The target was the bacterial endoribonuclease YoeB.

Target sequence: MRLVFEDQGWEDYTSWLKNDRKMLARINRLIEDVKRDPFTGIGKPEPLKYHLPGVWSRRIDDEHRLVYLVTDKEVVILAARYHY

Starting minibinder sequence: SEEEIKKEAEELGKELEEAMEEVEEEYPEEAKKEVEELKKVIEEYKAKGVGAFIDAMLEVAVKLYQIISDKQNLELKFKVLRIFVRLNFLVRRQ

All structures and changes in binding described here were predicted by computation, and none was measured.

## Variant 1: F89L

With F89L in place, the binder was predicted to hold the target far more loosely. In the starting design, Phe89 on binder helix 4 lay against target Val67, Ala79, Tyr82 and His83, and its backbone hydrogen-bonded to Tyr82. The leucine variant could not be placed reliably, perhaps because the smaller side chain filled that patch poorly. The starting design remained the running best.

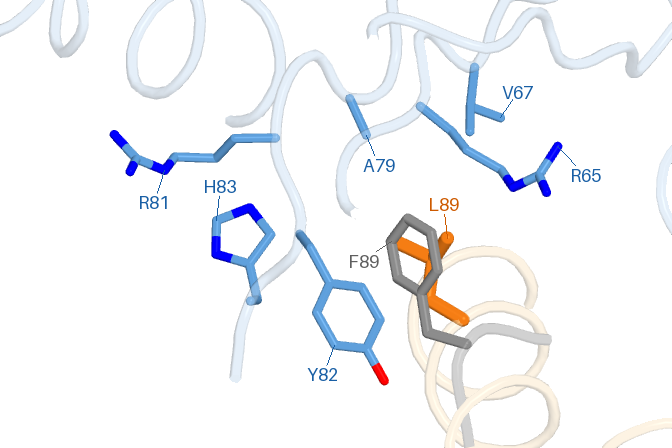
F89L, with the old side chain in gray, the new one in orange, and target residues including Val67, Ala79, Tyr82 and His83 in blue. Dashes in these pictures mark polar contacts in a single prediction; the discussion ignores those that don't recur across predictions.

## Variant 2: L81K

The L81K variant lost a great deal of predicted affinity and was dropped. Leu81 on binder helix 4 had touched target Leu52, whereas lysine gave no dependable binding geometry. Burying a charge among nonpolar side chains was a likely cost.

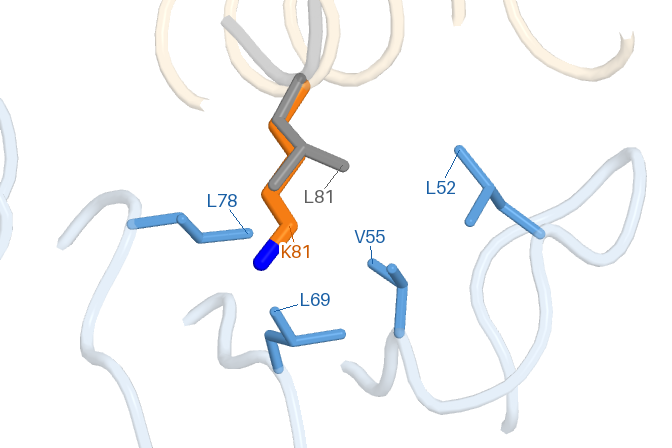
L81K, overlaid on the earlier design's pose, near target Leu52, Val55, Leu69 and Leu78.

## Variant 3: F89Y

For modelled binding, F89Y was highly detrimental, so Phe89 stayed. The swap added only a hydroxyl to the binder's ring, yet left the arrangement of the complex uncertain. The patch around target Val67 and Ala79 may have lacked room or a partner for that group.

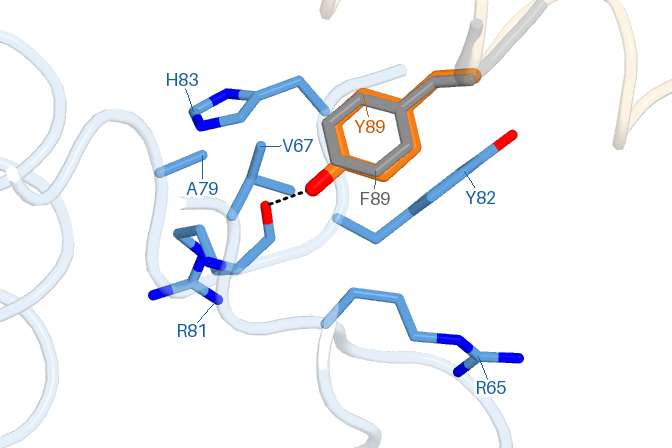
F89Y beside target Val67, Ala79, Tyr82 and His83.

## Variant 4: R86K

The computed verdict on R86K was a roughly equivalent binder, and the swap was not kept. Arg86 on binder helix 4 had no consistent partner on the target, and lysine only grazed target Gln8. Exchanging positive side chains at such a peripheral site apparently mattered little.

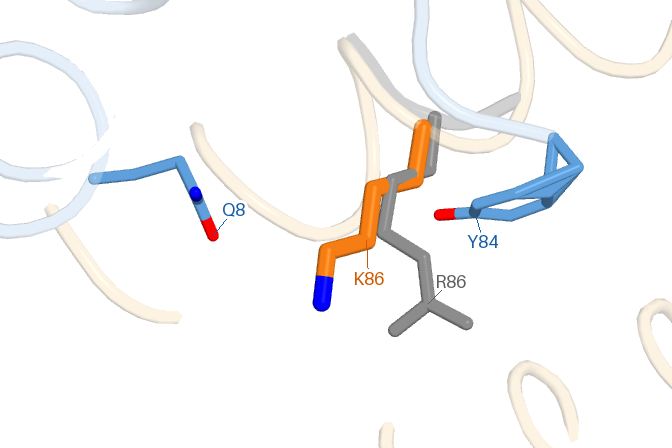
R86K with target Gln8 and Tyr84.

## Variant 5: F78W

Predicted affinity worsened with F78W, leaving the running best unchanged. Phe78 on binder helix 4 had rested against target Glu6, Val76 and Leu78. Tryptophan may have been too broad for that spot, but no reliable placement emerged to confirm this.

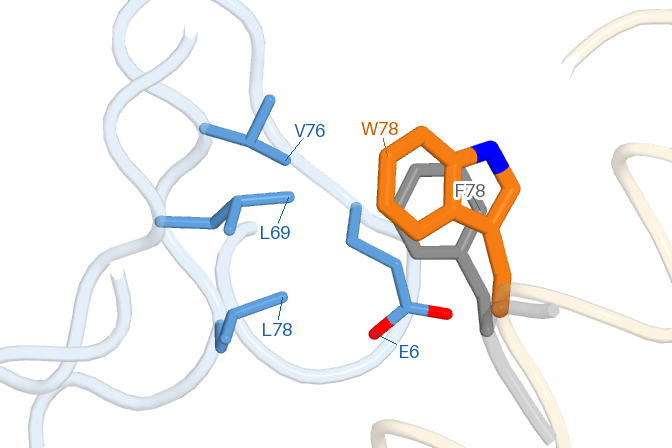
F78W near target Glu6, Leu69, Val76 and Leu78.

## Variant 6: Y65L

Once Y65L was introduced, the modelled binder bound more loosely, and the swap was set aside. On binder helix 3, leucine met target Leu52 just as tyrosine had. Elsewhere, binder Leu81 lost target Leu52 and binder Arg92 lost target Tyr82, although binder Arg93 gained a hydrogen bond to that tyrosine. The cost may therefore have been indirect.

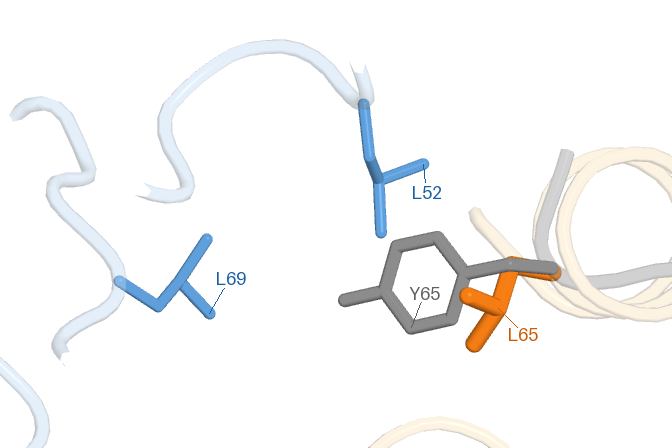
Y65L beside target Leu52 and Leu69.

## Variant 7: F89R

The F89R variant gained a great deal of predicted affinity and became the running best. Binder Arg89 gave up phenylalanine's contacts with target Val67, Ala79 and His83. Instead it lay along target Gln8 and Tyr82, formed a salt bridge with Asp12 and hydrogen-bonded to the backbone of Arg81. Its long, positively charged side chain reached polar partners that a phenyl ring could not satisfy, which probably drove the gain.

The binder also shifted on the target. Its Tyr65 and Gln66 gained hydrogen bonds to the backbones of target Pro53 and His51, respectively. In exchange, binder Asp55 lost its hydrogen bond to target Tyr50, while binder Leu81 and Val85 left target Leu52 and Val67.

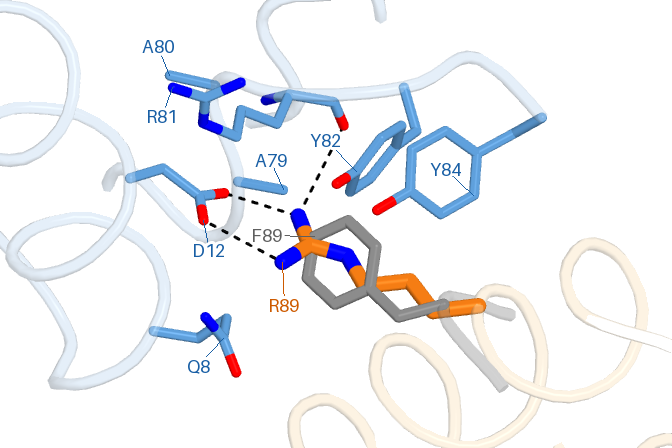
F89R, with the old binder overlaid on the new pose, among target Gln8, Asp12, Arg81 and Tyr82.

## Variant 8: R92K

For predicted binding, R92K was about neutral and was not carried forward. Arg92 on binder helix 4 now only brushed target His83 and Tyr84. Lysine hydrogen-bonded to the His83 backbone, but such a bond may add little where water competes for it.

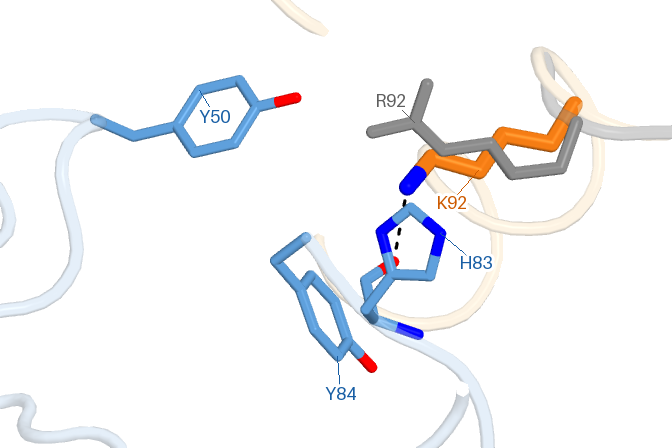
R92K near target Tyr50, His83 and Tyr84.

## Variant 9: Y65M

The prediction for Y65M was a severely impaired binder, so Tyr65 stayed. Methionine kept the contact with target Leu52 but lost both the packing against target Pro53 and the hydrogen bond to its backbone. Hydrogen bonds from binder Gln66 to target His51 and from binder Asn88 to target Tyr50 also disappeared. Tyrosine's ring and hydroxyl seemed to steady the binder along this target loop.

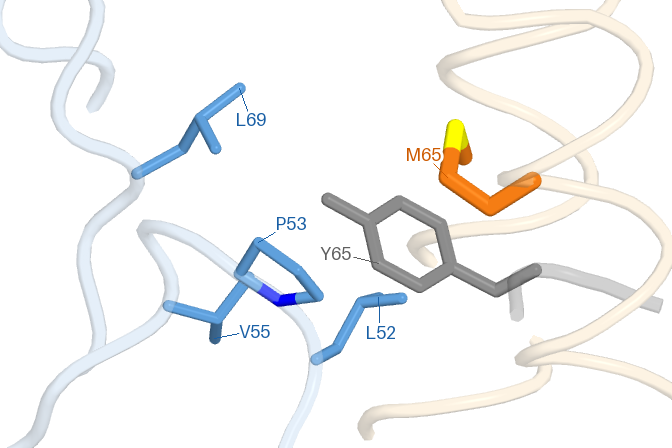
Y65M with target Leu52, Pro53, Val55 and Leu69.

## Variant 10: R89H

Computed affinity fell sharply with R89H, and Arg89 was retained. Histidine touched target His83 and made a backbone hydrogen bond to Tyr82, but lost the links to Asp12 and Arg81. The binder shifted, regaining some starting contacts while its Tyr65 parted from target Pro53. Shorter and mostly uncharged, histidine was presumably unable to replace arginine's salt bridge.

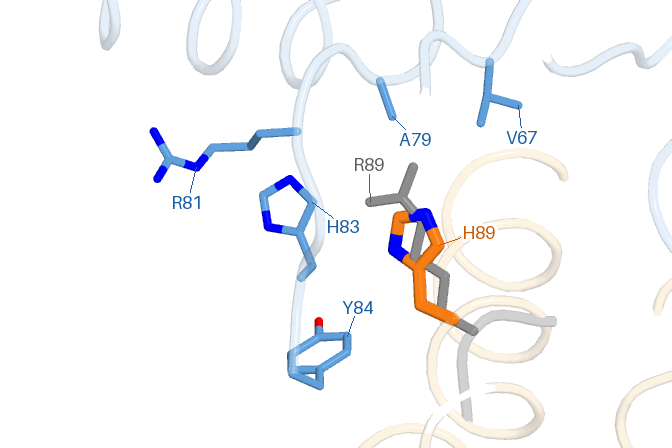
R89H, with the old binder overlaid on the new pose, near target Val67, Ala79, Arg81 and His83.

## Variant 11: F84Y

Carrying F84Y, the binder was expected to bind less tightly, and the running best stood. Phe84 on binder helix 4 had nestled among target Leu48, Tyr50, Leu52 and Tyr84. Tyrosine kept the leucines and hydrogen-bonded to the backbone of target Lys49 and Tyr50, but lost the packing with both target tyrosines. Binder Asn88 also lost its bond to target Tyr50. The new polar contacts apparently did not repay those losses.

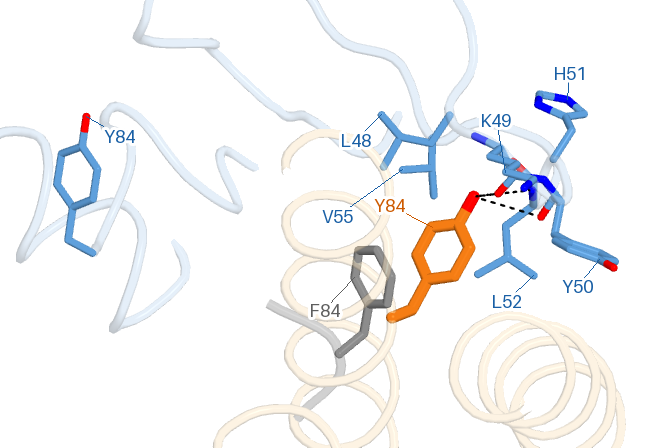
F84Y among target Leu48, Lys49, Tyr50, Leu52 and Tyr84.

## Variant 12: L81V

The L81V variant suffered a large loss of predicted affinity and was discarded. In the running best, binder Leu81 spanned target Val55 and Leu78, whereas the shorter valine reached only Leu78. Binder Phe84 also lost target Tyr84, and binder Asn88 its bond to target Tyr50, suggesting that a poor fit here spread along the helix.

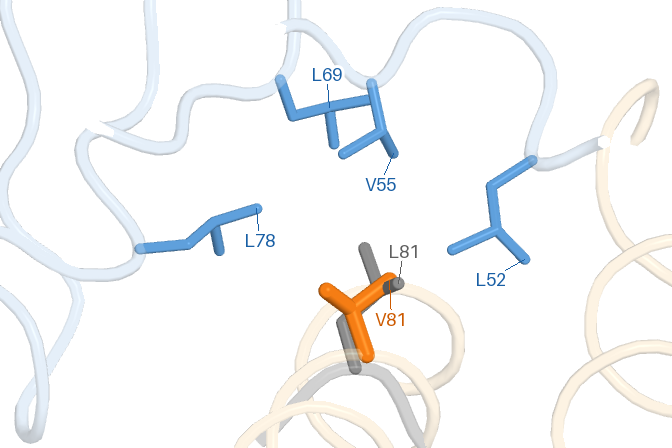
L81V beside target Leu52, Val55, Leu69 and Leu78.

## Variant 13: L81Y

For computed binding, L81Y was detrimental, so Leu81 remained. Tyrosine kept target Leu78 and traded Val55 for Leu52. Binder Phe78 and Arg82 found new contacts, but the losses included the hydrogen bond from binder Tyr65 to target Pro53. The bulky ring may have nudged its neighbours out of place.

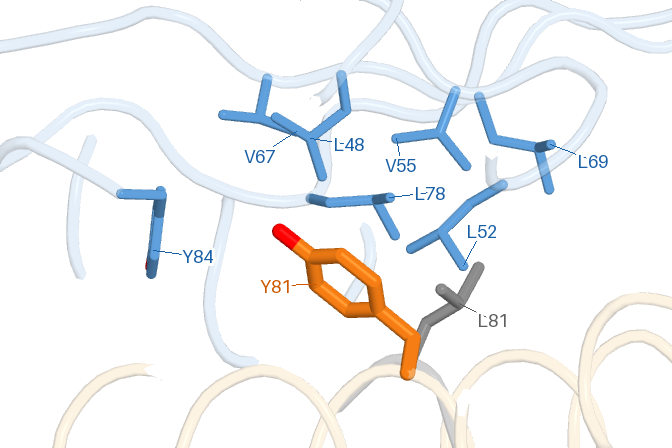
L81Y among target Leu52, Val55, Leu69 and Leu78.

## Variant 14: F78R

The modelled verdict on F78R was an improved binder, and the swap joined F89R in the running best. Binder Phe78 had lain against target Glu6, Leu69 and Val76. Arginine replaced that packing with a salt bridge to Glu6, plausibly a better match for an acidic neighbour. Binder Leu74, Val85 and Arg92 also gained contacts with target Thr71, Gln8 and Tyr82, respectively.

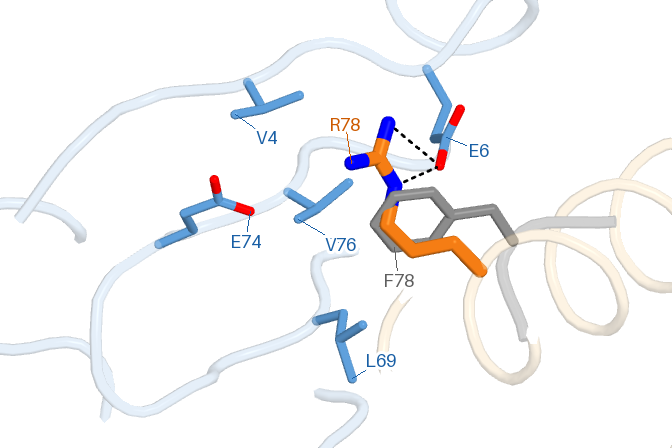
F78R near target Glu6, Leu69, Glu74 and Val76.

## Variant 15: Y65W

Predicted affinity declined with Y65W, which was not kept. Tryptophan preserved the contact with target Leu52 and the hydrogen bond to the Pro53 backbone, but leaned on Val55 and Leu69 instead of Pro53. Binder Leu74 lost target Thr71, and binder Arg82 lost its packing against target Glu6. This mix of gains and losses did not clearly explain the result.

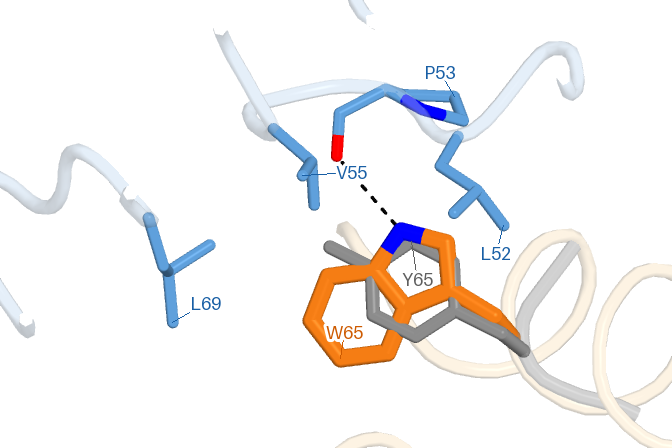
Y65W with target Leu52, Pro53, Val55 and Leu69.

## Variant 16: V85W

With V85W, the binder's modelled grip loosened, and Val85 stayed. On binder helix 4, valine had touched only target Gln8, while tryptophan also reached Leu48, Val67, Ala79 and Tyr84. However, binder Phe84 lost target Leu48 and Tyr84, and binder Asn88 lost that tyrosine too. The large ring seemed to gain contacts at its neighbours' expense.

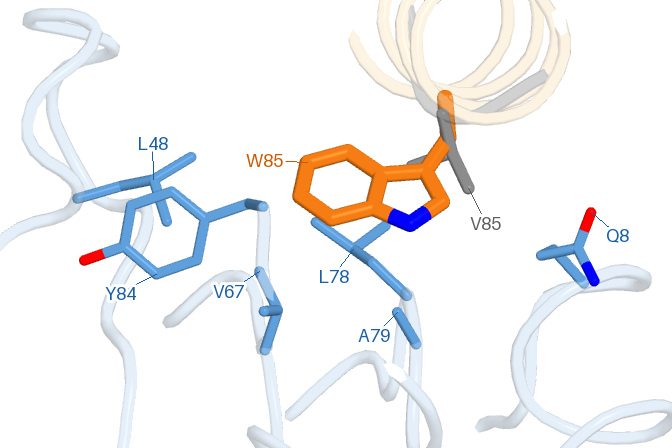
V85W among target Gln8, Leu48, Val67, Ala79 and Tyr84.

## Variant 17: L81A

The L81A variant lost predicted affinity and was not adopted. Binder Leu81 had contacted target Val55, Leu69 and Leu78, of which alanine kept only Leu78. New salt bridges from binder Arg78 to target Glu74 and from binder Arg82 to target Asp7 apparently could not offset the missing nonpolar packing.

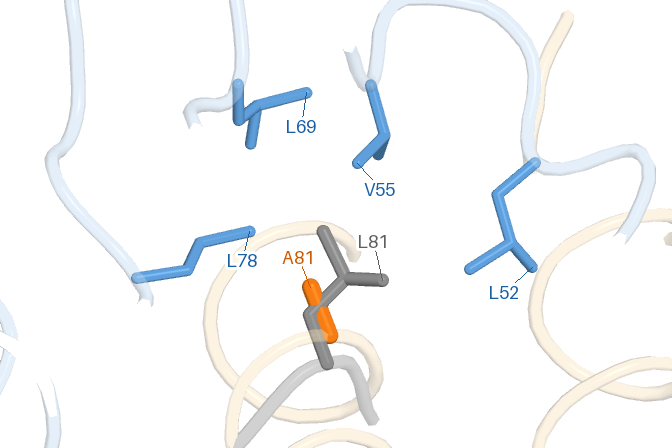
L81A beside target Leu52, Val55, Leu69 and Leu78.

## The best design and what the predictions favored

The overall best was F78R/F89R, predicted to bind far better than the starting design and modelled with a confident interface.

Final sequence: SEEEIKKEAEELGKELEEAMEEVEEEYPEEAKKEVEELKKVIEEYKAKGVGAFIDAMLEVAVKLYQIISDKQNLELKRKVLRIFVRLNRLVRRQ

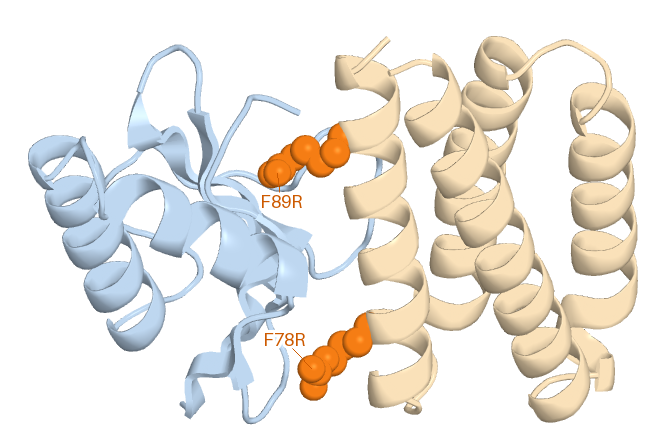
The whole final complex, with the target in pale blue, the binder in pale orange and the F78R/F89R side chains as orange spheres.

The predictions favored a closely fitted nonpolar centre flanked by positive charges on binder helix 4. Arginine at binder position 89 gave the largest gain, engaging target Asp12 and the Arg81 backbone, while arginine at 78 paired with target Glu6. Between them, binder position 81 did best as leucine against target Val55, Leu69 and Leu78, and position 84 as phenylalanine among target Leu48, Tyr50, Leu52 and Tyr84. On binder helix 3, position 65 did best as tyrosine, which both covered target Leu52 and Pro53 and hydrogen-bonded to the loop's backbone.

Lysine in place of arginine at binder positions 86 and 92 made little predicted difference. The predictions argued against smaller, aromatic or charged replacements for binder Leu81, an added hydroxyl at 84, leucine or methionine at 65, and leucine, tyrosine or histidine at 89. Tryptophan was disfavored at 65, 78 and 85, even where it touched more of the target.